This is about what makes a small protein better at gripping one particular target: an oxidoreductase molybdopterin-binding domain-containing protein from Burkholderiales. The binder is a minibinder of 63 residues.

Target sequence: MSMSVNCNRGQWLVGLVLVTLVALTGNNARAEDFTVEISGKISNFTDPQRKVYDLTEKDIPVIKQATIRTSTNWTKTETFTGFSARDLLTKIGATGKFLDISCLDDYEYTIPVSDISKYDLVFAYMRNGVRMGIENLGPLALIYPRDQHPKELGGPDVDAKFIWQISKIVVK

Starting binder sequence: MTEEEIKELAKEAVKEALAEGKTNFQEVLIKVRTAAYELGFPPVTEEEGEIVKKYWAEFMAEQ

Predicted complex (target, then binder):
Amino acid sequence: MSMSVNCNRGQWLVGLVLVTLVALTGNNARAEDFTVEISGKISNFTDPQRKVYDLTEKDIPVIKQATIRTSTNWTKTETFTGFSARDLLTKIGATGKFLDISCLDDYEYTIPVSDISKYDLVFAYMRNGVRMGIENLGPLALIYPRDQHPKELGGPDVDAKFIWQISKIVVK
Amino acid sequence: MTEEEIKELAKEAVKEALAEGKTNFQEVLIKVRTAAYELGFPPVTEEEGEIVKKYWAEFMAEQ
Repeated sequence: MSMSVNCNRGQWLVGLVLVTLVALTGNNARAEDFTVEISGKISNFTDPQRKVYDLTEKDIPVIKQATIRTSTNWTKTETFTGFSARDLLTKIGATGKFLDISCLDDYEYTIPVSDISKYDLVFAYMRNGVRMGIENLGPLALIYPRDQHPKELGGPDVDAKFIWQISKIVVK
Repeated sequence: MTEEEIKELAKEAVKEALAEGKTNFQEVLIKVRTAAYELGFPPVTEEEGEIVKKYWAEFMAEQ
């Protein structure tokens, strides 16, 4: 039979402190934090062993921000703010001609890099000034300036290029 | 569009998507938007898109 009186006093005090510390440390993961893995024909890496650039919120102050006001395949005309796609490609040292883009729901689509220079595309992380969660097109969505180019971008055939919930990009 | 119209467009879009082997939600939504455009409906709204997602999930579960 254990001596319960002495163990209970010490265990209660230590147990309360440990529970508090575990609860605080368990809240470090946030839904609005993102990682989009970029690989392929790139020359700058966040992980040289895996040869990838992990695009995260840490890049927000480093990569030029841009804004497009447009309707999309999902929304009426709204304001989308995020990474300038041109400046993202420069940051990662991209040398390919295509982006293979993969999403959380297994949607995949390939865009030509020439669309980036032609339309000044945005990889948006904000919708109307609010960070985008997964439930809200996030963590990252590709935005074309459709409303500014109604002849070229206004038809339903462009809907495939409004790619949301992006998780991975391969430069080819 | 009414919910019944959305359900019918989603059903036809899933059927077409199954035949093509690409059944993820973004593919189905694109098909619904294309069909709505061809039928003369206004662009599918975000609220209507949530209804498409509901019926997409339901029809995929029946497969």

Everything here was computed, not measured: the structures are modelled, and each "better" or "worse" is a model's judgement of the interface, not the result of an assay.

The site on the target was built around W74, an exposed tryptophan in a loop. Nearby lay the strand residues D105, D106 and Y107, the loop residue W164, and the helix residues P156, D159 and A160. R127 and E78 added opposite charges close to W74. The binder met this surface with N24 in a loop, one face of helix 2 (F25, Q26, E27, L29, I30, R33, Y37), and E46 and E50 on helix 3. In the starting model, F25 touched W74 and W164, R33 formed a salt bridge with D159, and E46 formed one with R127.

Swaps were tried one at a time. "The parent" means the best design so far, and a swap was kept only if its mutant was predicted to beat the parent.

In terms of binding the target, F25->L presumably made the binder inferior to the parent, so F25 stayed. This residue opens helix 2, and in the parent its ring lay against two target tryptophans, W74 and W164. The mutant could not be placed reliably, so its own contacts are unknown. Leucine is greasy too, but it has no aromatic ring to set against those tryptophans, which may be why it fell short.

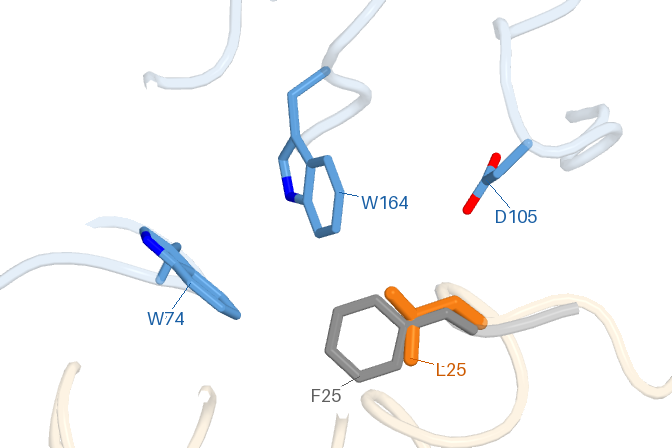
F25->L near the target's W74, D105 and W164, with the old side chain in gray, the new one in orange, the target's residues in blue, and the mutant laid onto the parent's pose. Dashes in these pictures mark polar contacts in a single prediction; the text goes by what most predictions agree on, which may be fewer bonds.

Relative to the parent, the L39->A mutant was predicted to bind better, and it became the new parent. L39 sits near the end of helix 2 and had no lasting contact with the target; neither did the alanine that replaced it. The interface contacts therefore don't explain the gain. It may have come through the binder's own fold, but that is a guess.

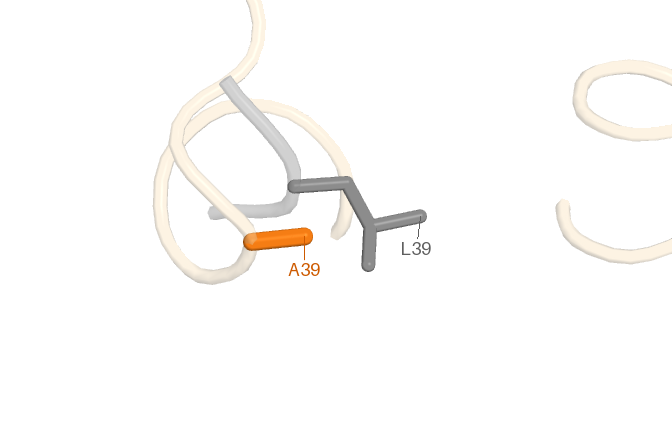
L39->A on helix 2, with no target residue close enough to be drawn.

Predicted affinity for the T34->V mutant went down by a wide margin, and the threonine was kept. T34 lies midway along helix 2 and made only a marginal contact with P156 on the target. Valine is nearly the same size but lacks the hydroxyl group, so the lost polarity may matter. Such a slight contact hardly accounts for so large a drop, though, and the mutant's pose was too uncertain to help.

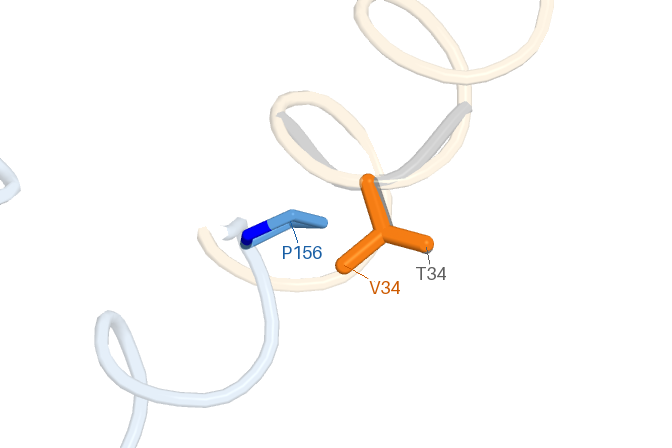
T34->V near the target's P156, with the mutant laid onto the parent's pose.

Let's talk about E46->T. It was predicted to hurt binding to the target, and the parent was unchanged. E46, on helix 3, had a salt bridge with the target's R127 and a hydrogen bond to W74, which it also lay against. Its one drawback was E78, a target residue of the same charge close by. Threonine is neutral, so it could not keep the salt bridge, and that is the likeliest reason for the loss. No trustworthy pose came out for the mutant.

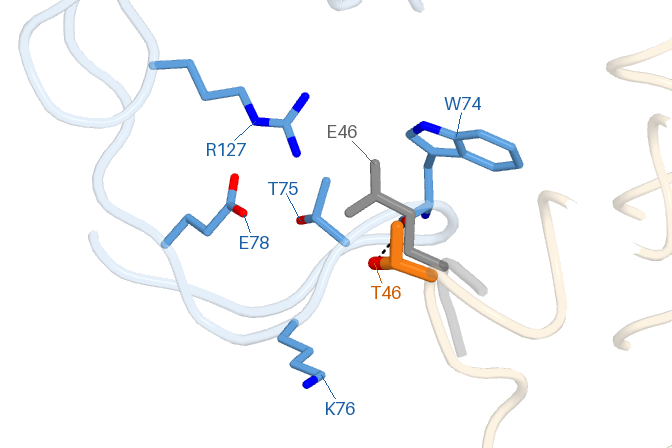
E46->T near the target's W74, E78 and R127.

The E50->V mutant, set against the parent, was predicted to be a much weaker binder of the target, and it was dropped. E50 is one helical turn beyond E46, and its side chain rested on W74. Valine is shorter and probably covered less of that broad ring. The model gave no dependable placement for the mutant, so this stays an inference.

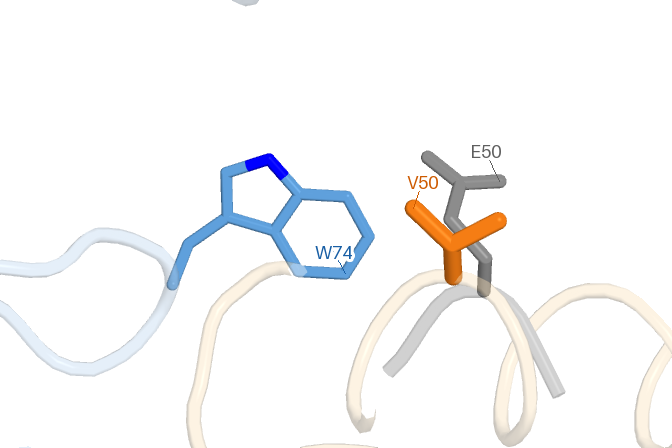
E50->V near the target's W74.

In terms of binding the target, T23->P presumably made the binder far superior to the parent, and the proline was carried forward. Position 23 is in the loop just before helix 2, and neither the threonine nor the proline had a steady contact with the target. The reason must therefore be indirect. Proline is a rigid residue, and it may have held the loop in a shape that suits the start of the helix.

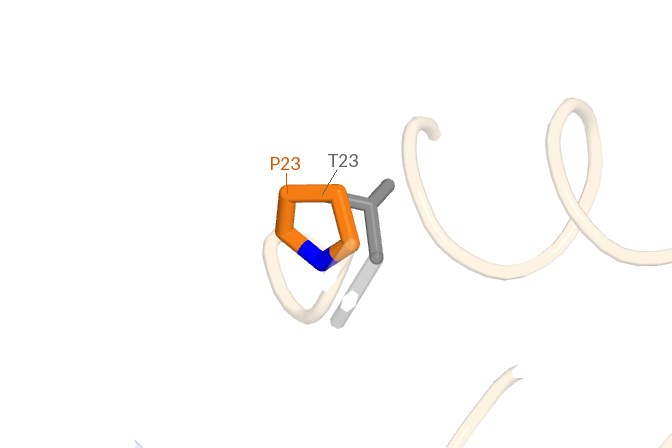
T23->P in the loop before helix 2, with no target residue close enough to be drawn.

Relative to the parent, the L29->M mutant was predicted to bind far worse, so the leucine remained. L29 is on helix 2, and in the parent it touched both W74 and W164. Methionine is also greasy and of similar bulk, so hydrophobicity alone can't explain the fall. Its chain is more flexible, which may have made it harder to settle between two tryptophans. The mutant's position was not predicted with confidence.

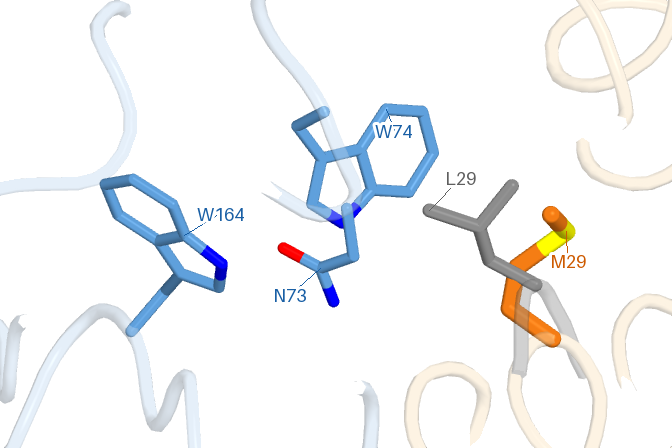
L29->M near the target's N73, W74 and W164.

Predicted affinity for the Y37->M mutant went down sharply, and Y37 was retained. This tyrosine, toward the far end of helix 2, lay against the target's P156. Aromatic rings often pair well with proline, and methionine has no ring, so the loss of that match is a reasonable explanation. What methionine touched instead can't be said, because its pose was unreliable.

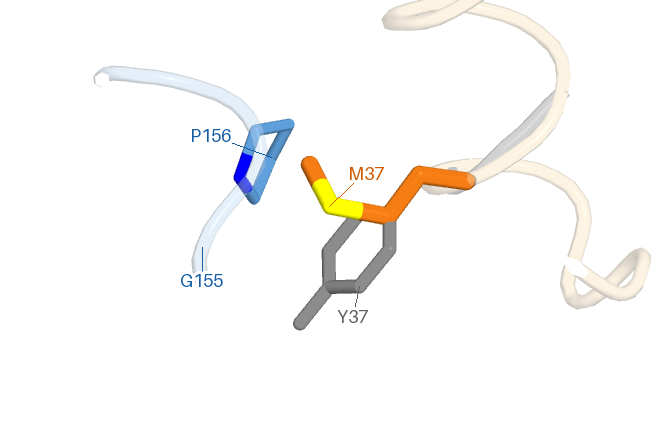
Y37->M near the target's G155 and P156, with the mutant laid onto the parent's pose.

Let's talk about Q26->K. It was predicted to hurt binding to the target badly, and it went no further. In the parent, Q26 was the busiest residue at the start of helix 2. Its side chain hydrogen-bonded to D105 and to the backbone of W164, its own backbone also bonded to D105, and it touched Y107. Lysine's positive charge might seem a good match for D105, but it can't reproduce glutamine's mix of polar groups, which may be what counted. The mutant had no clear pose to check this against.

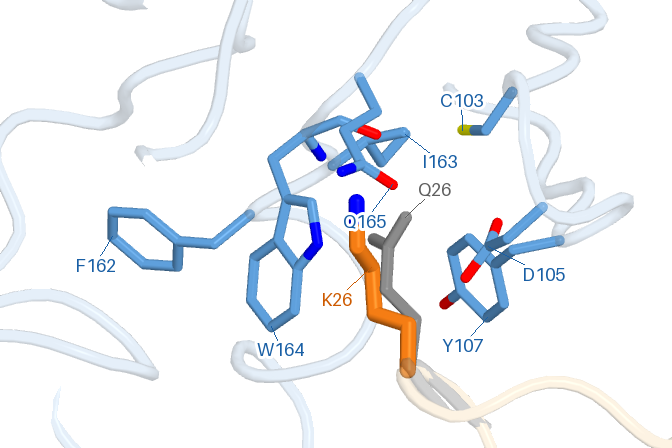
Q26->K near the target's D105, Y107 and W164, with the mutant laid onto the parent's pose.

The E46->R mutant, set against the parent, was predicted to be a much weaker binder of the target, so E46 stayed once more. This swap reversed the charge at the spot where the glutamate had paired with R127 and hydrogen-bonded to W74. Arginine might have welcomed E78, but it would repel R127, and that repulsion is the probable cost. The model was unsure where the mutant sat.

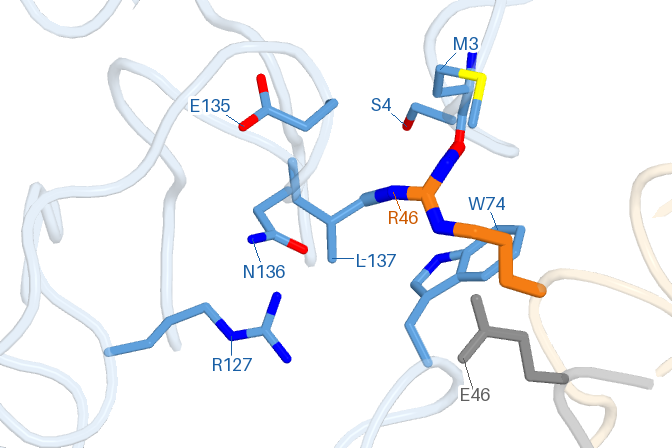
E46->R near the target's W74, R127 and E135.

In terms of binding the target, F25->I presumably made the binder far inferior to the parent, and the phenylalanine was kept. The contacts at stake were again those with W74 and W164. Isoleucine, like leucine before it, is greasy but not aromatic, so the missing ring fits both results. Here too the mutant's contacts could not be read.

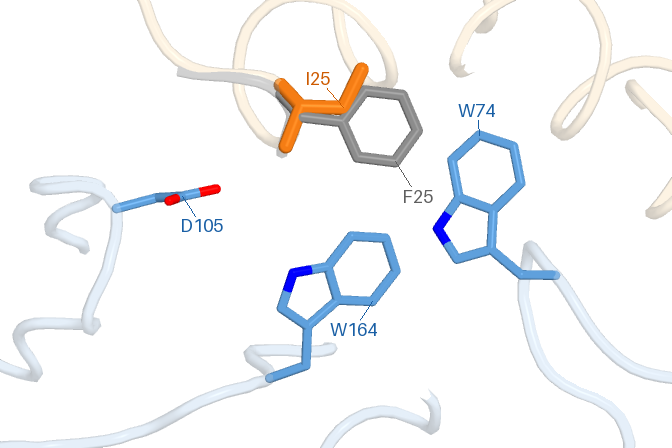
F25->I near the target's W74, D105 and W164.

Relative to the parent, the G49->R mutant was expected to bind far worse, and the glycine stayed. G49 is on helix 3, just before E50, and it only grazed W74. Glycine has no side chain beyond a hydrogen, while arginine has one of the largest. The likely problem is that so much added bulk had no room this close to the target. The mutant's pose was too doubtful to confirm a clash.

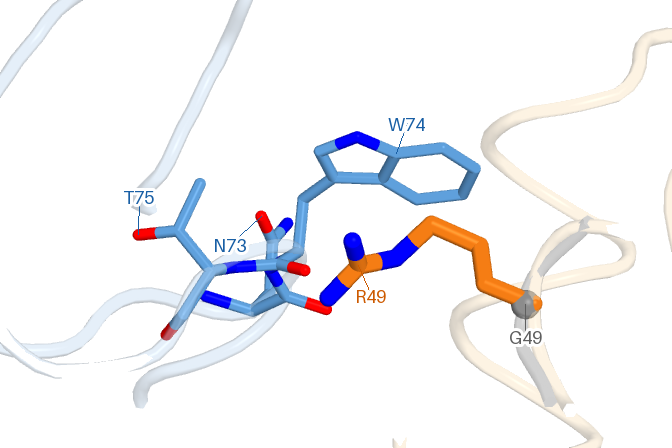
G49->R near the target's N73, W74 and T75, with the mutant laid onto the parent's pose.

Predicted affinity for the E46->L mutant went down a long way, and the parent stood. Leucine could in principle lie against W74, and it would remove the awkward closeness to E78. But it has no charge for R127 and can't hydrogen-bond through its side chain. Threonine, arginine and leucine all lacked the negative charge, which is the simplest account of all three losses. As with the others, no firm pose was available.

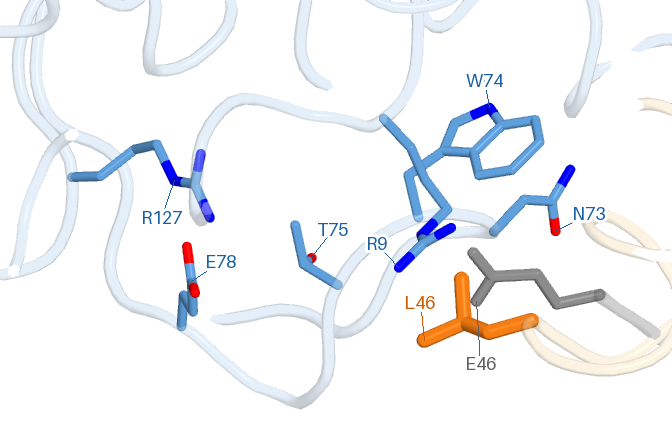
E46->L near the target's W74, E78 and R127.

Let's talk about L29->Y. It was predicted to help binding to the target, and it became part of the new parent. The leucine had touched W74 and W164. The tyrosine kept both, reached N73 as well, and its side chain hydrogen-bonded to that residue's backbone. Tyrosine offers a ring for the tryptophans and a hydroxyl for the polar backbone, a combination that probably explains the gain.

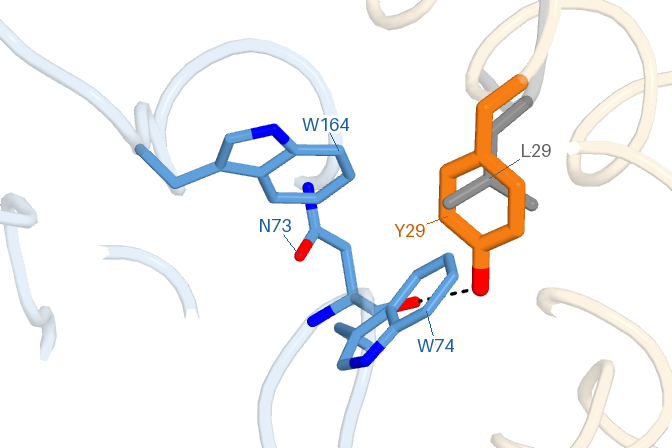
L29->Y near the target's N73, W74 and W164.

The Q26->R mutant, set against the parent, was predicted to be a much weaker binder of the target, so Q26 remained. This time the pose was readable. Arginine formed a salt bridge with D105, kept its hydrogen bond to the backbone of W164, and gained a contact with C103. But both of glutamine's hydrogen bonds to D105 were gone, N24 lost D105 and Y107, and F25 lost W164. The new charge pair apparently did not make up for what the larger side chain disturbed around it.

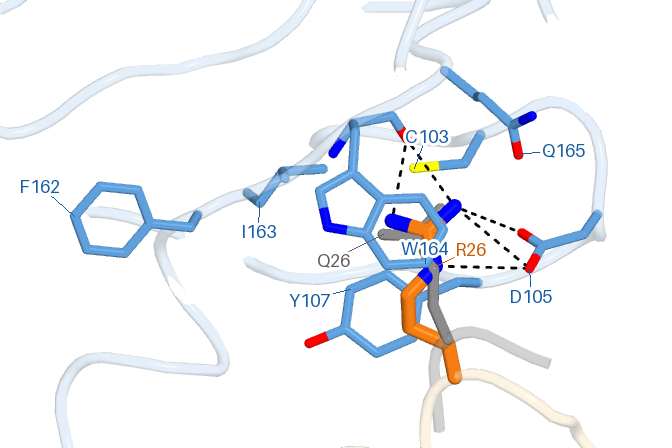
Q26->R near the target's C103, D105, Y107 and W164.

In terms of binding the target, Y29->I presumably made the binder far inferior to the parent, and the tyrosine was kept. Isoleucine still touched W74 and W164, but the contact with N73 and the hydrogen bond to its backbone disappeared. Isoleucine has neither a ring nor a hydroxyl, so losing the two together is the probable cause.

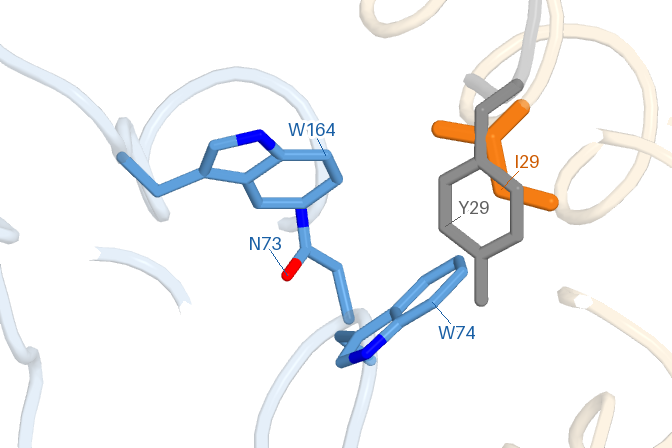
Y29->I near the target's N73, W74 and W164.

Relative to the parent, the N24->H mutant was predicted to bind worse, and N24 stayed. Histidine, in the loop next to helix 2, kept all of asparagine's contacts with D105, D106 and Y107. The damage showed up next door, where the side chain of Q26 lost its hydrogen bond to D105. Histidine's greater bulk may have pushed that neighbor aside.

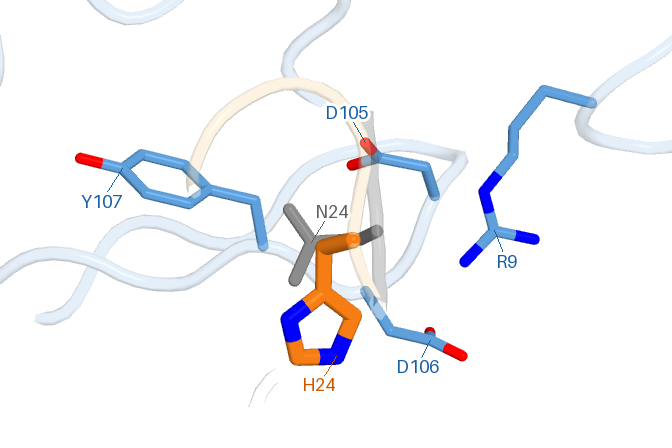
N24->H near the target's D105, D106 and Y107.

The best design overall was therefore the one carrying T23->P/L29->Y/L39->A, predicted to bind far better than the starting binder.

Final binder sequence: MTEEEIKELAKEAVKEALAEGKPNFQEVYIKVRTAAYEAGFPPVTEEEGEIVKKYWAEFMAEQ

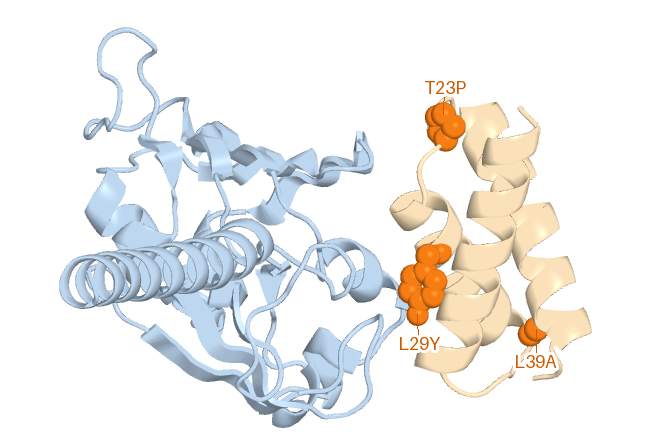
The whole final complex, with the target in pale blue, the binder in pale orange, and the side chains that differ from the start as orange spheres.

What does this target want from a binder? The predictions favor aromatic side chains facing its tryptophans. At position 25, phenylalanine was preferred to leucine and isoleucine. At 29, tyrosine came out ahead of leucine and isoleucine, probably because it adds a hydrogen bond near N73, while methionine fell short even of leucine. Tyrosine at 37, beside P156, was favored over the one alternative tried.

Polar positions asked for precision rather than just charge. Position 26 favored a neutral glutamine that can bond to D105 and W164 together, and both positively charged replacements were predicted to be much worse. Position 46 favored a negative charge facing R127, despite E78 nearby. Asparagine at 24 was preferred to the bulkier histidine, and glutamate at 50 to the shorter valine, each on the strength of a single comparison.

Beyond those contacts, the predictions favor leaving glycine at 49 and threonine at 34, though the reason at 34 is unclear. Proline at 23 and alanine at 39 were favored without touching the target, so residues outside the interface deserve attention too. I30, beside Y107 and A160, and R33, paired with D159, also belong to the modelled interface, but neither was varied, so how much they matter remains open.

By the same predictions, the things to avoid are greasy side chains without a ring at 25 or 29, a positive charge at 26 or 46, and a large side chain at 49.